Reshaping a minibinder against a Pantoea phage-associated protein

A tyrosine sits on a helix of the ECs1072 family phage-associated protein from Pantoea, offering a broad aromatic face at a site that also includes leucines, a glycine-rich loop and an aspartate. An 84-residue minibinder was mutated against this surface, each mutant built on the best design so far, the baseline. All structures and effects came from computed predictions, with nothing measured.

Target sequence: MTIAPDRESRLFETIYKNVLSALGMPGVTRFGSTLKAYVTYRTLIIFKLDLMLYDYKEKNDPFRFTLRGRAALDSFLFNYKGITFDKTATLTLHEVLTLLAPEIQTYQIPNDVMQLLKKKPEFSFEPFERSFSASQPDFFGTEWDPELLDRQYR

Starting binder: MDKEIMIIFIRLFANLVKFTGNLDDKEKMIDIFLEVYNDYKKYNPNINKSLILQFIDKLHENPDDPDEVVKKFLKENGLIDEDN

Computed backbone of the complex, before any changes:
Amino acid sequence: MTIAPDRESRLFETIYKNVLSALGMPGVTRFGSTLKAYVTYRTLIIFKLDLMLYDYKEKNDPFRFTLRGRAALDSFLFNYKGITFDKTATLTLHEVLTLLAPEIQTYQIPNDVMQLLKKKPEFSFEPFERSFSASQPDFFGTEWDPELLDRQYR
Amino acid sequence: MDKEIMIIFIRLFANLVKFTGNLDDKEKMIDIFLEVYNDYKKYNPNINKSLILQFIDKLHENPDDPDEVVKKFLKENGLIDEDN
């Protein structure tokens, strides 16, 4: 079961604001094209992570008895990467995104969601839409709120 | 000087240069810096511009290992501890 396209678009906008705050620019609405594209790219990676974990939670714990917030990520890493829970507790966001780069790269955001996002002038997808690689930027843990979807969609 | 903001900016800037493929183009690095700095100073007016220009010189001198340049530069300027 998918989240409605307008709710997914609002999730992306919320992540975008969190990324800006983590980068020391809370509430900034106007940027040069380079920074705009870069913040959009960082947001897109985190958005894919959140959607992947949402799908995982819907399938494996739809009533959210155990798979809330960080626990959903820990469970995902255990099942898909064989990483034990004592190790997942110490992983930074950057390390998580590096480990999950293949899954994030192949995750398909619905076209109707992408069409809504591409209409918004604050986002710039063109130069960075394609892929995540080992040369990807160092992500800060404060960019990601693992409980955001649990609060907004329950 | 706000050390946390300088760390964030130096890491952000280095990542932008890496991602755009401009580690061997000092003039382009300066162009990217000025664009990002003009956005950033609106909310962080105490960014040390001179320090970032020194950082650009260090990136240009060693384009093969930008992550090590970042780590070394942050340590040498007292922005992070040697154990990081």

The binder's first helix lay against that tyrosine, target Tyr38, while its second met the target's stretch from Leu23 to Leu35. Below, mutations are always in the binder, and the residues they touch are the target's.

The first mutant paired R11H with K18R. Arg11 had formed a salt bridge with Asp138 and leaned on Phe140, while Lys18 had no steady partner. Scoring suggested essentially unchanged binding, and the baseline stayed. His11 made no lasting contact and Arg18 only grazed Ser135 and Gln136, so that salt bridge seemed dispensable.

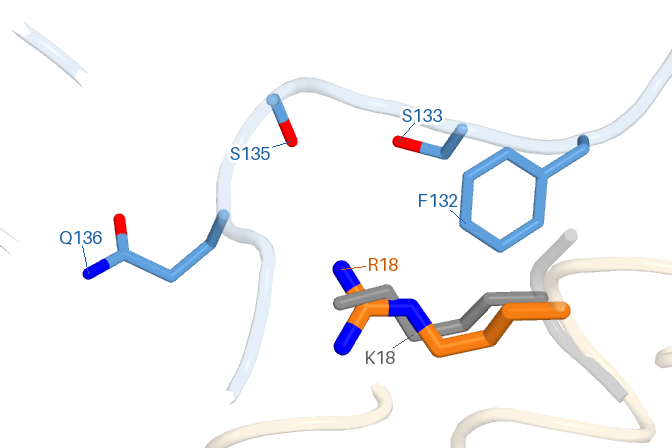
K18R near target Ser135 and Gln136, with the old side chain gray, the new one orange and target residues blue. In every panel, a dashed line is a polar contact in that particular model; some don't hold up in repeat predictions, and the text doesn't count them.

Next came F19L and D39K. Phe19 had rested on Tyr41 and Phe128, and Asp39 had touched Phe31 and Leu35 while hydrogen bonding to the Gly32 backbone. With these mutations, binding was likely to be far poorer. No reliable complex emerged. Lysine cannot accept a backbone hydrogen bond as aspartate can, though the lost ring may also have mattered.

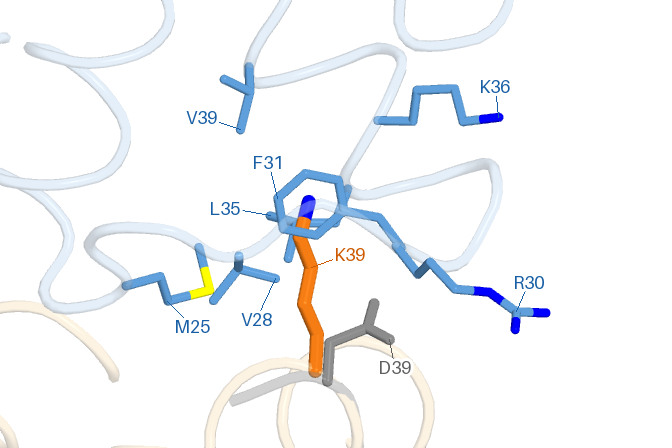
D39K laid onto the baseline pose, near target Arg30, Phe31 and Leu35.

E35Y and Y43Q replaced a glutamate hydrogen bonded to Ser33 and Thr34 and a tyrosine lying against Val28. This mutant was expected to bind much less avidly than the baseline. Its placement was uncertain. Glu35 had met backbone groups at the start of a target helix, a natural spot for a carboxylate and probably a poor one for a ring.

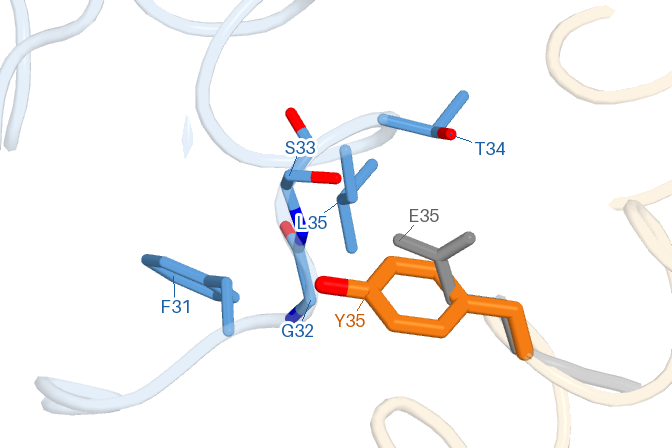
E35Y laid onto the baseline pose, beside target Gly32, Ser33 and Thr34.

I8K and Y40W changed neighbors of Leu23. Ile8 had touched it, and Tyr40 had bonded to its backbone while contacting it and Met25. Carrying both, the binder improved in predicted binding and became the baseline. Trp40 kept only Met25, Lys8 had no steady contact, and binder Arg11 lost its salt bridge. Binder Leu16 now reached Leu35 and binder Phe19 reached Ala37, so better seating of the first helix may explain the gain.

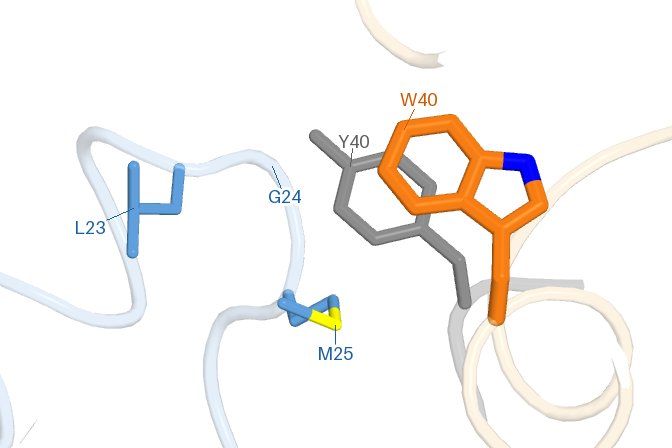
Y40W beside target Leu23, Gly24 and Met25.

N15M and F19R followed. Asn15 had lain against Tyr38 and Pro137, and Phe19 against Ala37, Tyr38 and Tyr41. The pair was predicted to be highly detrimental to binding. It yielded no trustworthy structure to show which mutation was responsible.

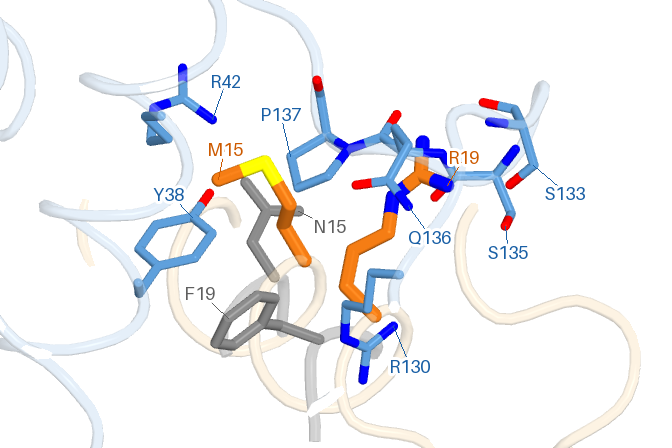
F19R and N15M laid onto the baseline pose, around target Tyr38 and Pro137.

L16A shortened a leucine touching Leu35 and Tyr38, and D39E lengthened the aspartate at Phe31 and Gly32. Scoring suggested much poorer binding. The binder shifted, with Ala16 keeping only Tyr38, Glu39 moving to Val28 and binder Glu35 losing its backbone hydrogen bonds. Alanine was probably too small to bridge its predecessor's partners.

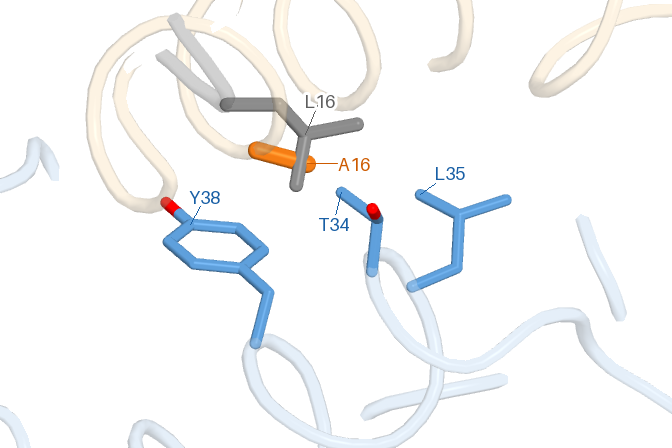
L16A facing target Thr34, Leu35 and Tyr38.

L12E and E35K altered the leucine against Tyr38 and the glutamate at Ser33 and Thr34. If both were made, binding was likely to be far weaker. The prediction settled on no clear arrangement. Burying an acid among hydrophobic residues and pointing a positive charge at the start of a helix could each be costly.

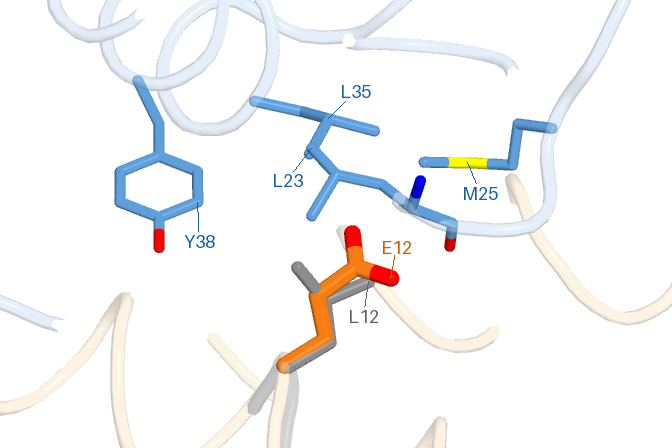
L12E laid onto the baseline pose, among target Leu23, Met25, Leu35 and Tyr38.

L12F and Y43F put phenylalanines where the binder had touched Tyr38 and Val28. The mutant was expected to bind less avidly than the baseline. Yet Phe12 reached Leu23, Met25, Leu35 and Tyr38, and Phe43 added Met25. Binder Leu16 lost Leu35, hinting that the bulkier Phe12 gained its contacts at a neighbor's expense.

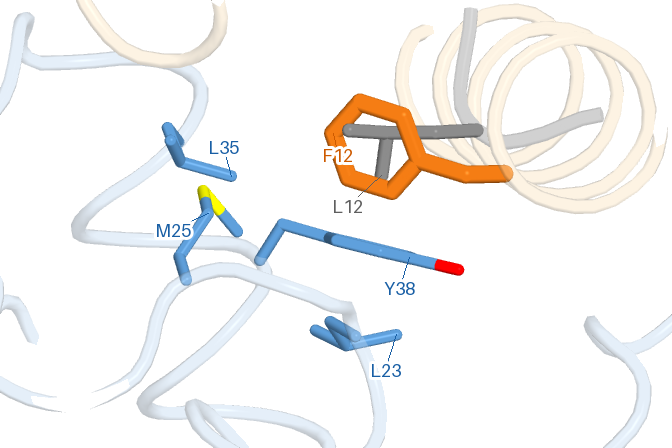
L12F among target Leu23, Met25, Leu35 and Tyr38.

N15M returned with F19A, again changing residues that flanked Tyr38. With this pair, predicted binding was badly impaired. Met15 touched Tyr38 and Phe140 but left Pro137, while Ala19 touched Tyr38 and Phe128 but left Ala37 and Tyr41. Methionine at 15 had now accompanied both large losses involving that position, making it a suspect, though it was never tested alone.

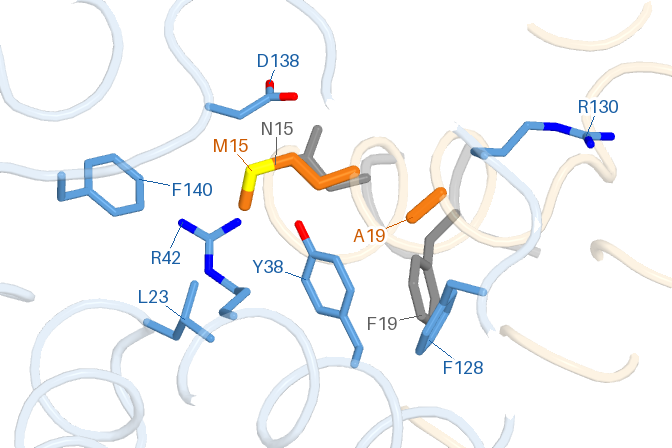
F19A and N15M with target Tyr38, Phe128 and Phe140.

L12V shrank the side chain against Tyr38, and Y43W enlarged the one against Val28. Together they were predicted to be severely detrimental to binding. No dependable pose was found. Valine has less reach than leucine and suits a helix less well, but tryptophan might equally have crowded the loop.

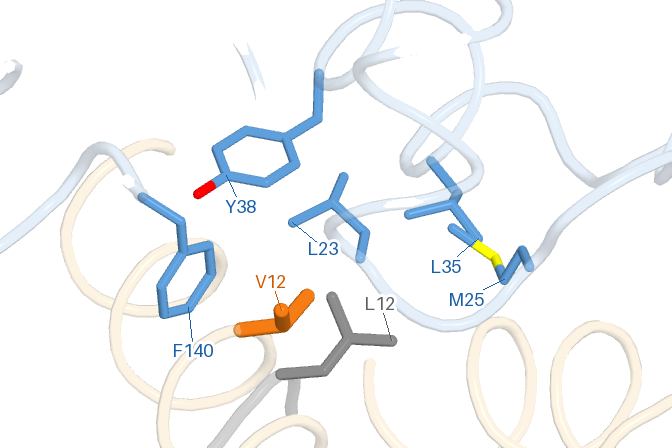
L12V with target Leu23, Met25, Leu35 and Tyr38.

I32Y and K42L changed residues that only brushed Thr34 and Arg30, respectively. Scoring suggested far poorer binding. The binder could not be placed with confidence, and such faint original contacts did not explain why.

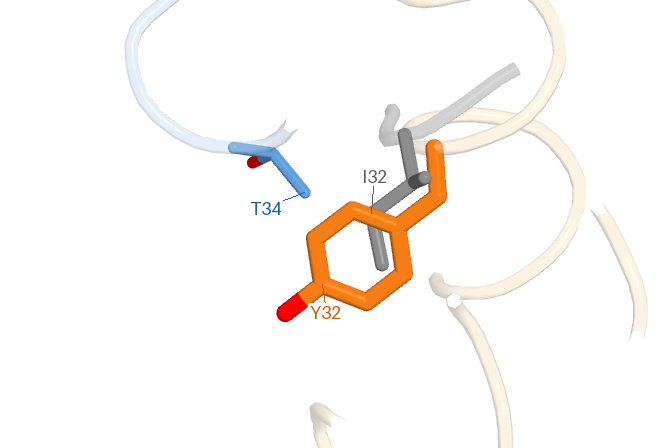
I32Y next to target Thr34.

L12F and D39E were then combined, replacing the leucine at Tyr38 and the aspartate at Phe31 and Gly32. Binding was likely to be poorer. Phe12 again spread across the hydrophobic patch while binder Leu16 lost Leu35, which supported the idea of crowding. Glu39 gave up the Gly32 hydrogen bond and only skimmed Val28 and Arg30.

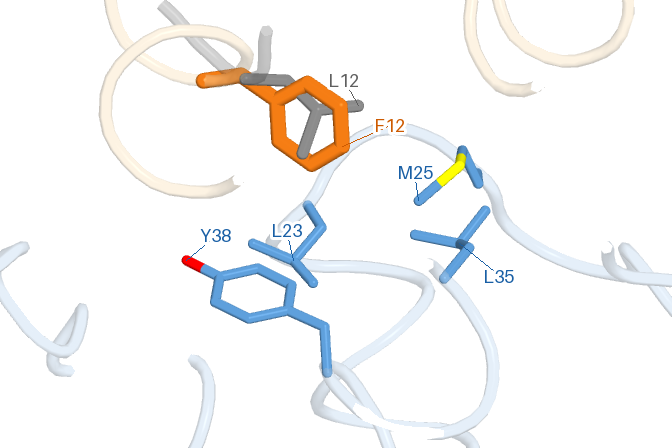
L12F surrounded by target Leu23, Met25, Leu35 and Tyr38.

N15W and D39Y put large rings in place of small polar residues, one by Tyr38 and Pro137, the other by Phe31 and Gly32. This mutant was expected to bind far less avidly. It had no convincing pose, perhaps because neither spot had room for a ring.

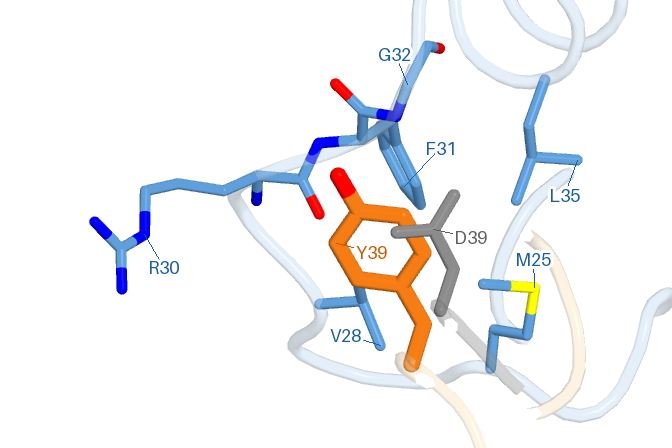
D39Y near target Val28, Arg30, Phe31 and Gly32.

L16F enlarged the leucine spanning Leu35 and Tyr38, while D39M removed the carboxylate bonded to Gly32. Carrying these, the binder was greatly impaired in predicted binding. Its position was unresolved. Together with the alanine mutant, this suggested a narrow size preference at 16, although both mutants also lacked Asp39.

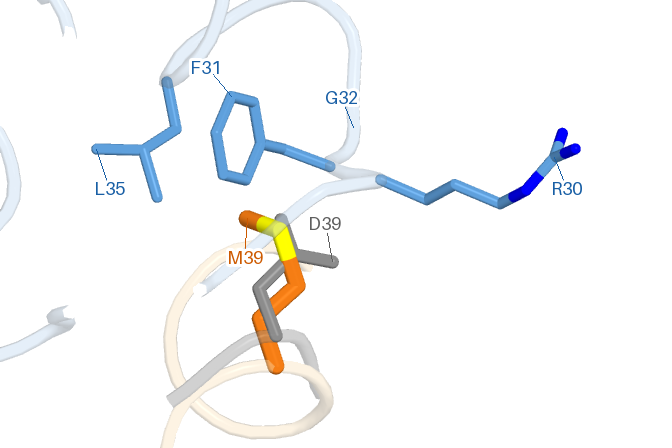
D39M laid onto the baseline pose, near target Arg30, Phe31 and Gly32.

K18P and N44H changed a lysine grazing Ser135 and an asparagine bonded to the Gly24 backbone. The pair was predicted to be detrimental to binding. His44 preserved that bond, and Pro18 lightly met Ser131 and Gln136. The contacts explained little, but proline lacks a backbone NH and may have strained the first helix.

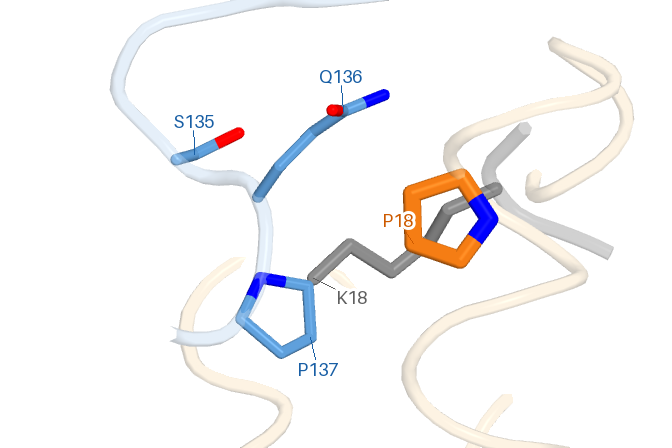
K18P near target Ser135, Gln136 and Pro137.

F19D and D39L replaced the ring against Ala37, Tyr38 and Tyr41 and the acid at Gly32. Scoring suggested much weaker binding, and no credible complex formed. Leucine could not supply the Gly32 hydrogen bond, and a short acid may have been hard to keep solvated beside the tyrosines.

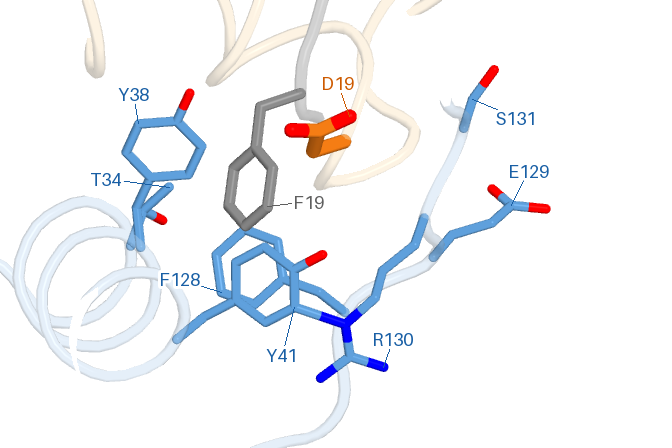
F19D laid onto the baseline pose, near target Tyr38, Tyr41 and Phe128.

F19R was tried again, now with D67K. Phe19 still lay on Ala37, Tyr38 and Tyr41, while Asp67, in the fourth helix, had no steady partner. With this pair, binding was likely to be far better, and it became the baseline. The binder shifted, Arg19 settled against Pro137 and Lys67 formed a salt bridge with Asp138. Binder Ile5 gained Gly24 and Pro26, and binder Lys8 gained Leu23, although binder Glu35 lost its hydrogen bonds. Since F19R had fared poorly alongside N15M, its effect apparently depended on its company, and the reversed charge near Asp138 may have favored the new pose.

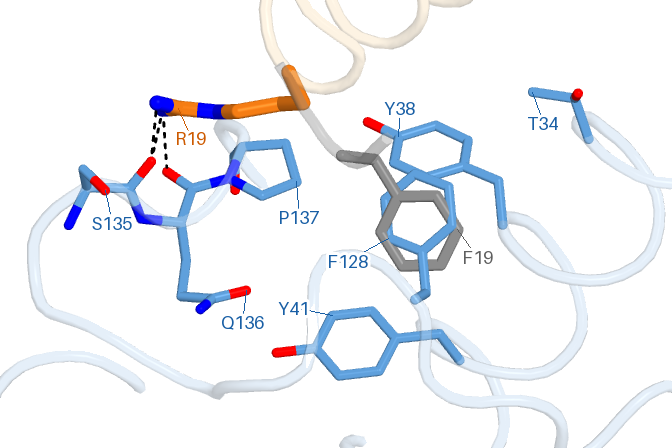
F19R with target Tyr38, Phe128 and Pro137.

L16I and M29I altered a leucine now touching Thr34, Leu35 and Tyr38 and a methionine with no steady target contact. The mutant was expected to bind far less avidly than the baseline. No reliable pose remained. Isoleucine branches closer to the backbone and may have fitted badly at 16, though M29I could have disturbed the binder's own fold.

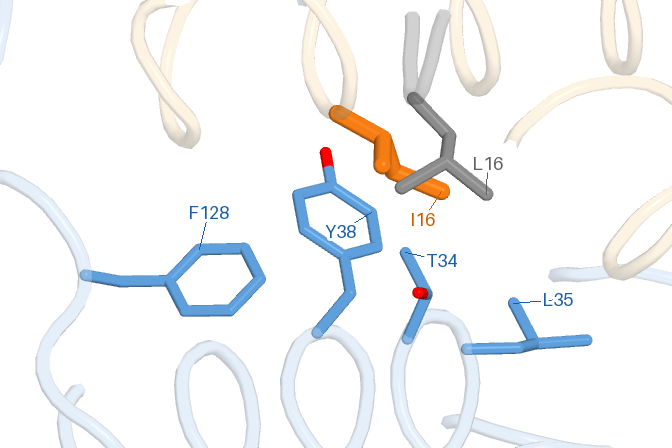
L16I facing target Thr34, Leu35 and Tyr38.

The best design therefore carried I8K, F19R, Y40W and D67K. Its interface was confidently modelled, and its predicted binding was far better than at the start.

Final binder: MDKEIMIKFIRLFANLVKRTGNLDDKEKMIDIFLEVYNDWKKYNPNINKSLILQFIDKLHENPDDPKEVVKKFLKENGLIDEDN

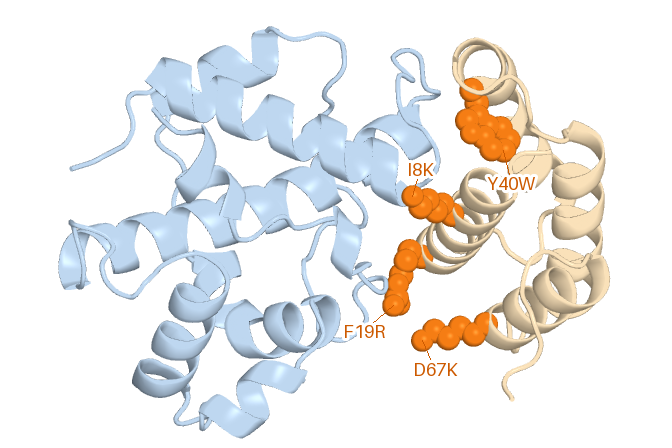
The final complex, with the target pale blue, the binder pale orange and side chains that differ from the start as orange spheres.

For this target, the predictions favored leucines at binder positions 12 and 16, covering the patch formed by target Leu23, Met25, Leu35 and Tyr38. Along the glycine-rich loop they favored binder Asp39, Trp40 and Asn44, which in the final model hydrogen bonded to the target backbone at Thr29 and Arg30, Gly24, and Pro26, respectively. Binder Ile5, Lys8 and Tyr43 also lined that loop. On the other flank, binder Arg19 against target Pro137 and binder Lys67 opposite target Asp138 were favored as a pair.

The predictions disfavored resizing or reshaping either leucine, any tested replacement of Asp39, bulky hydrophobic residues at 15, tyrosine or lysine at 35, and proline in the first helix. Because mutations always came in pairs, each of these single-position preferences remains an inference.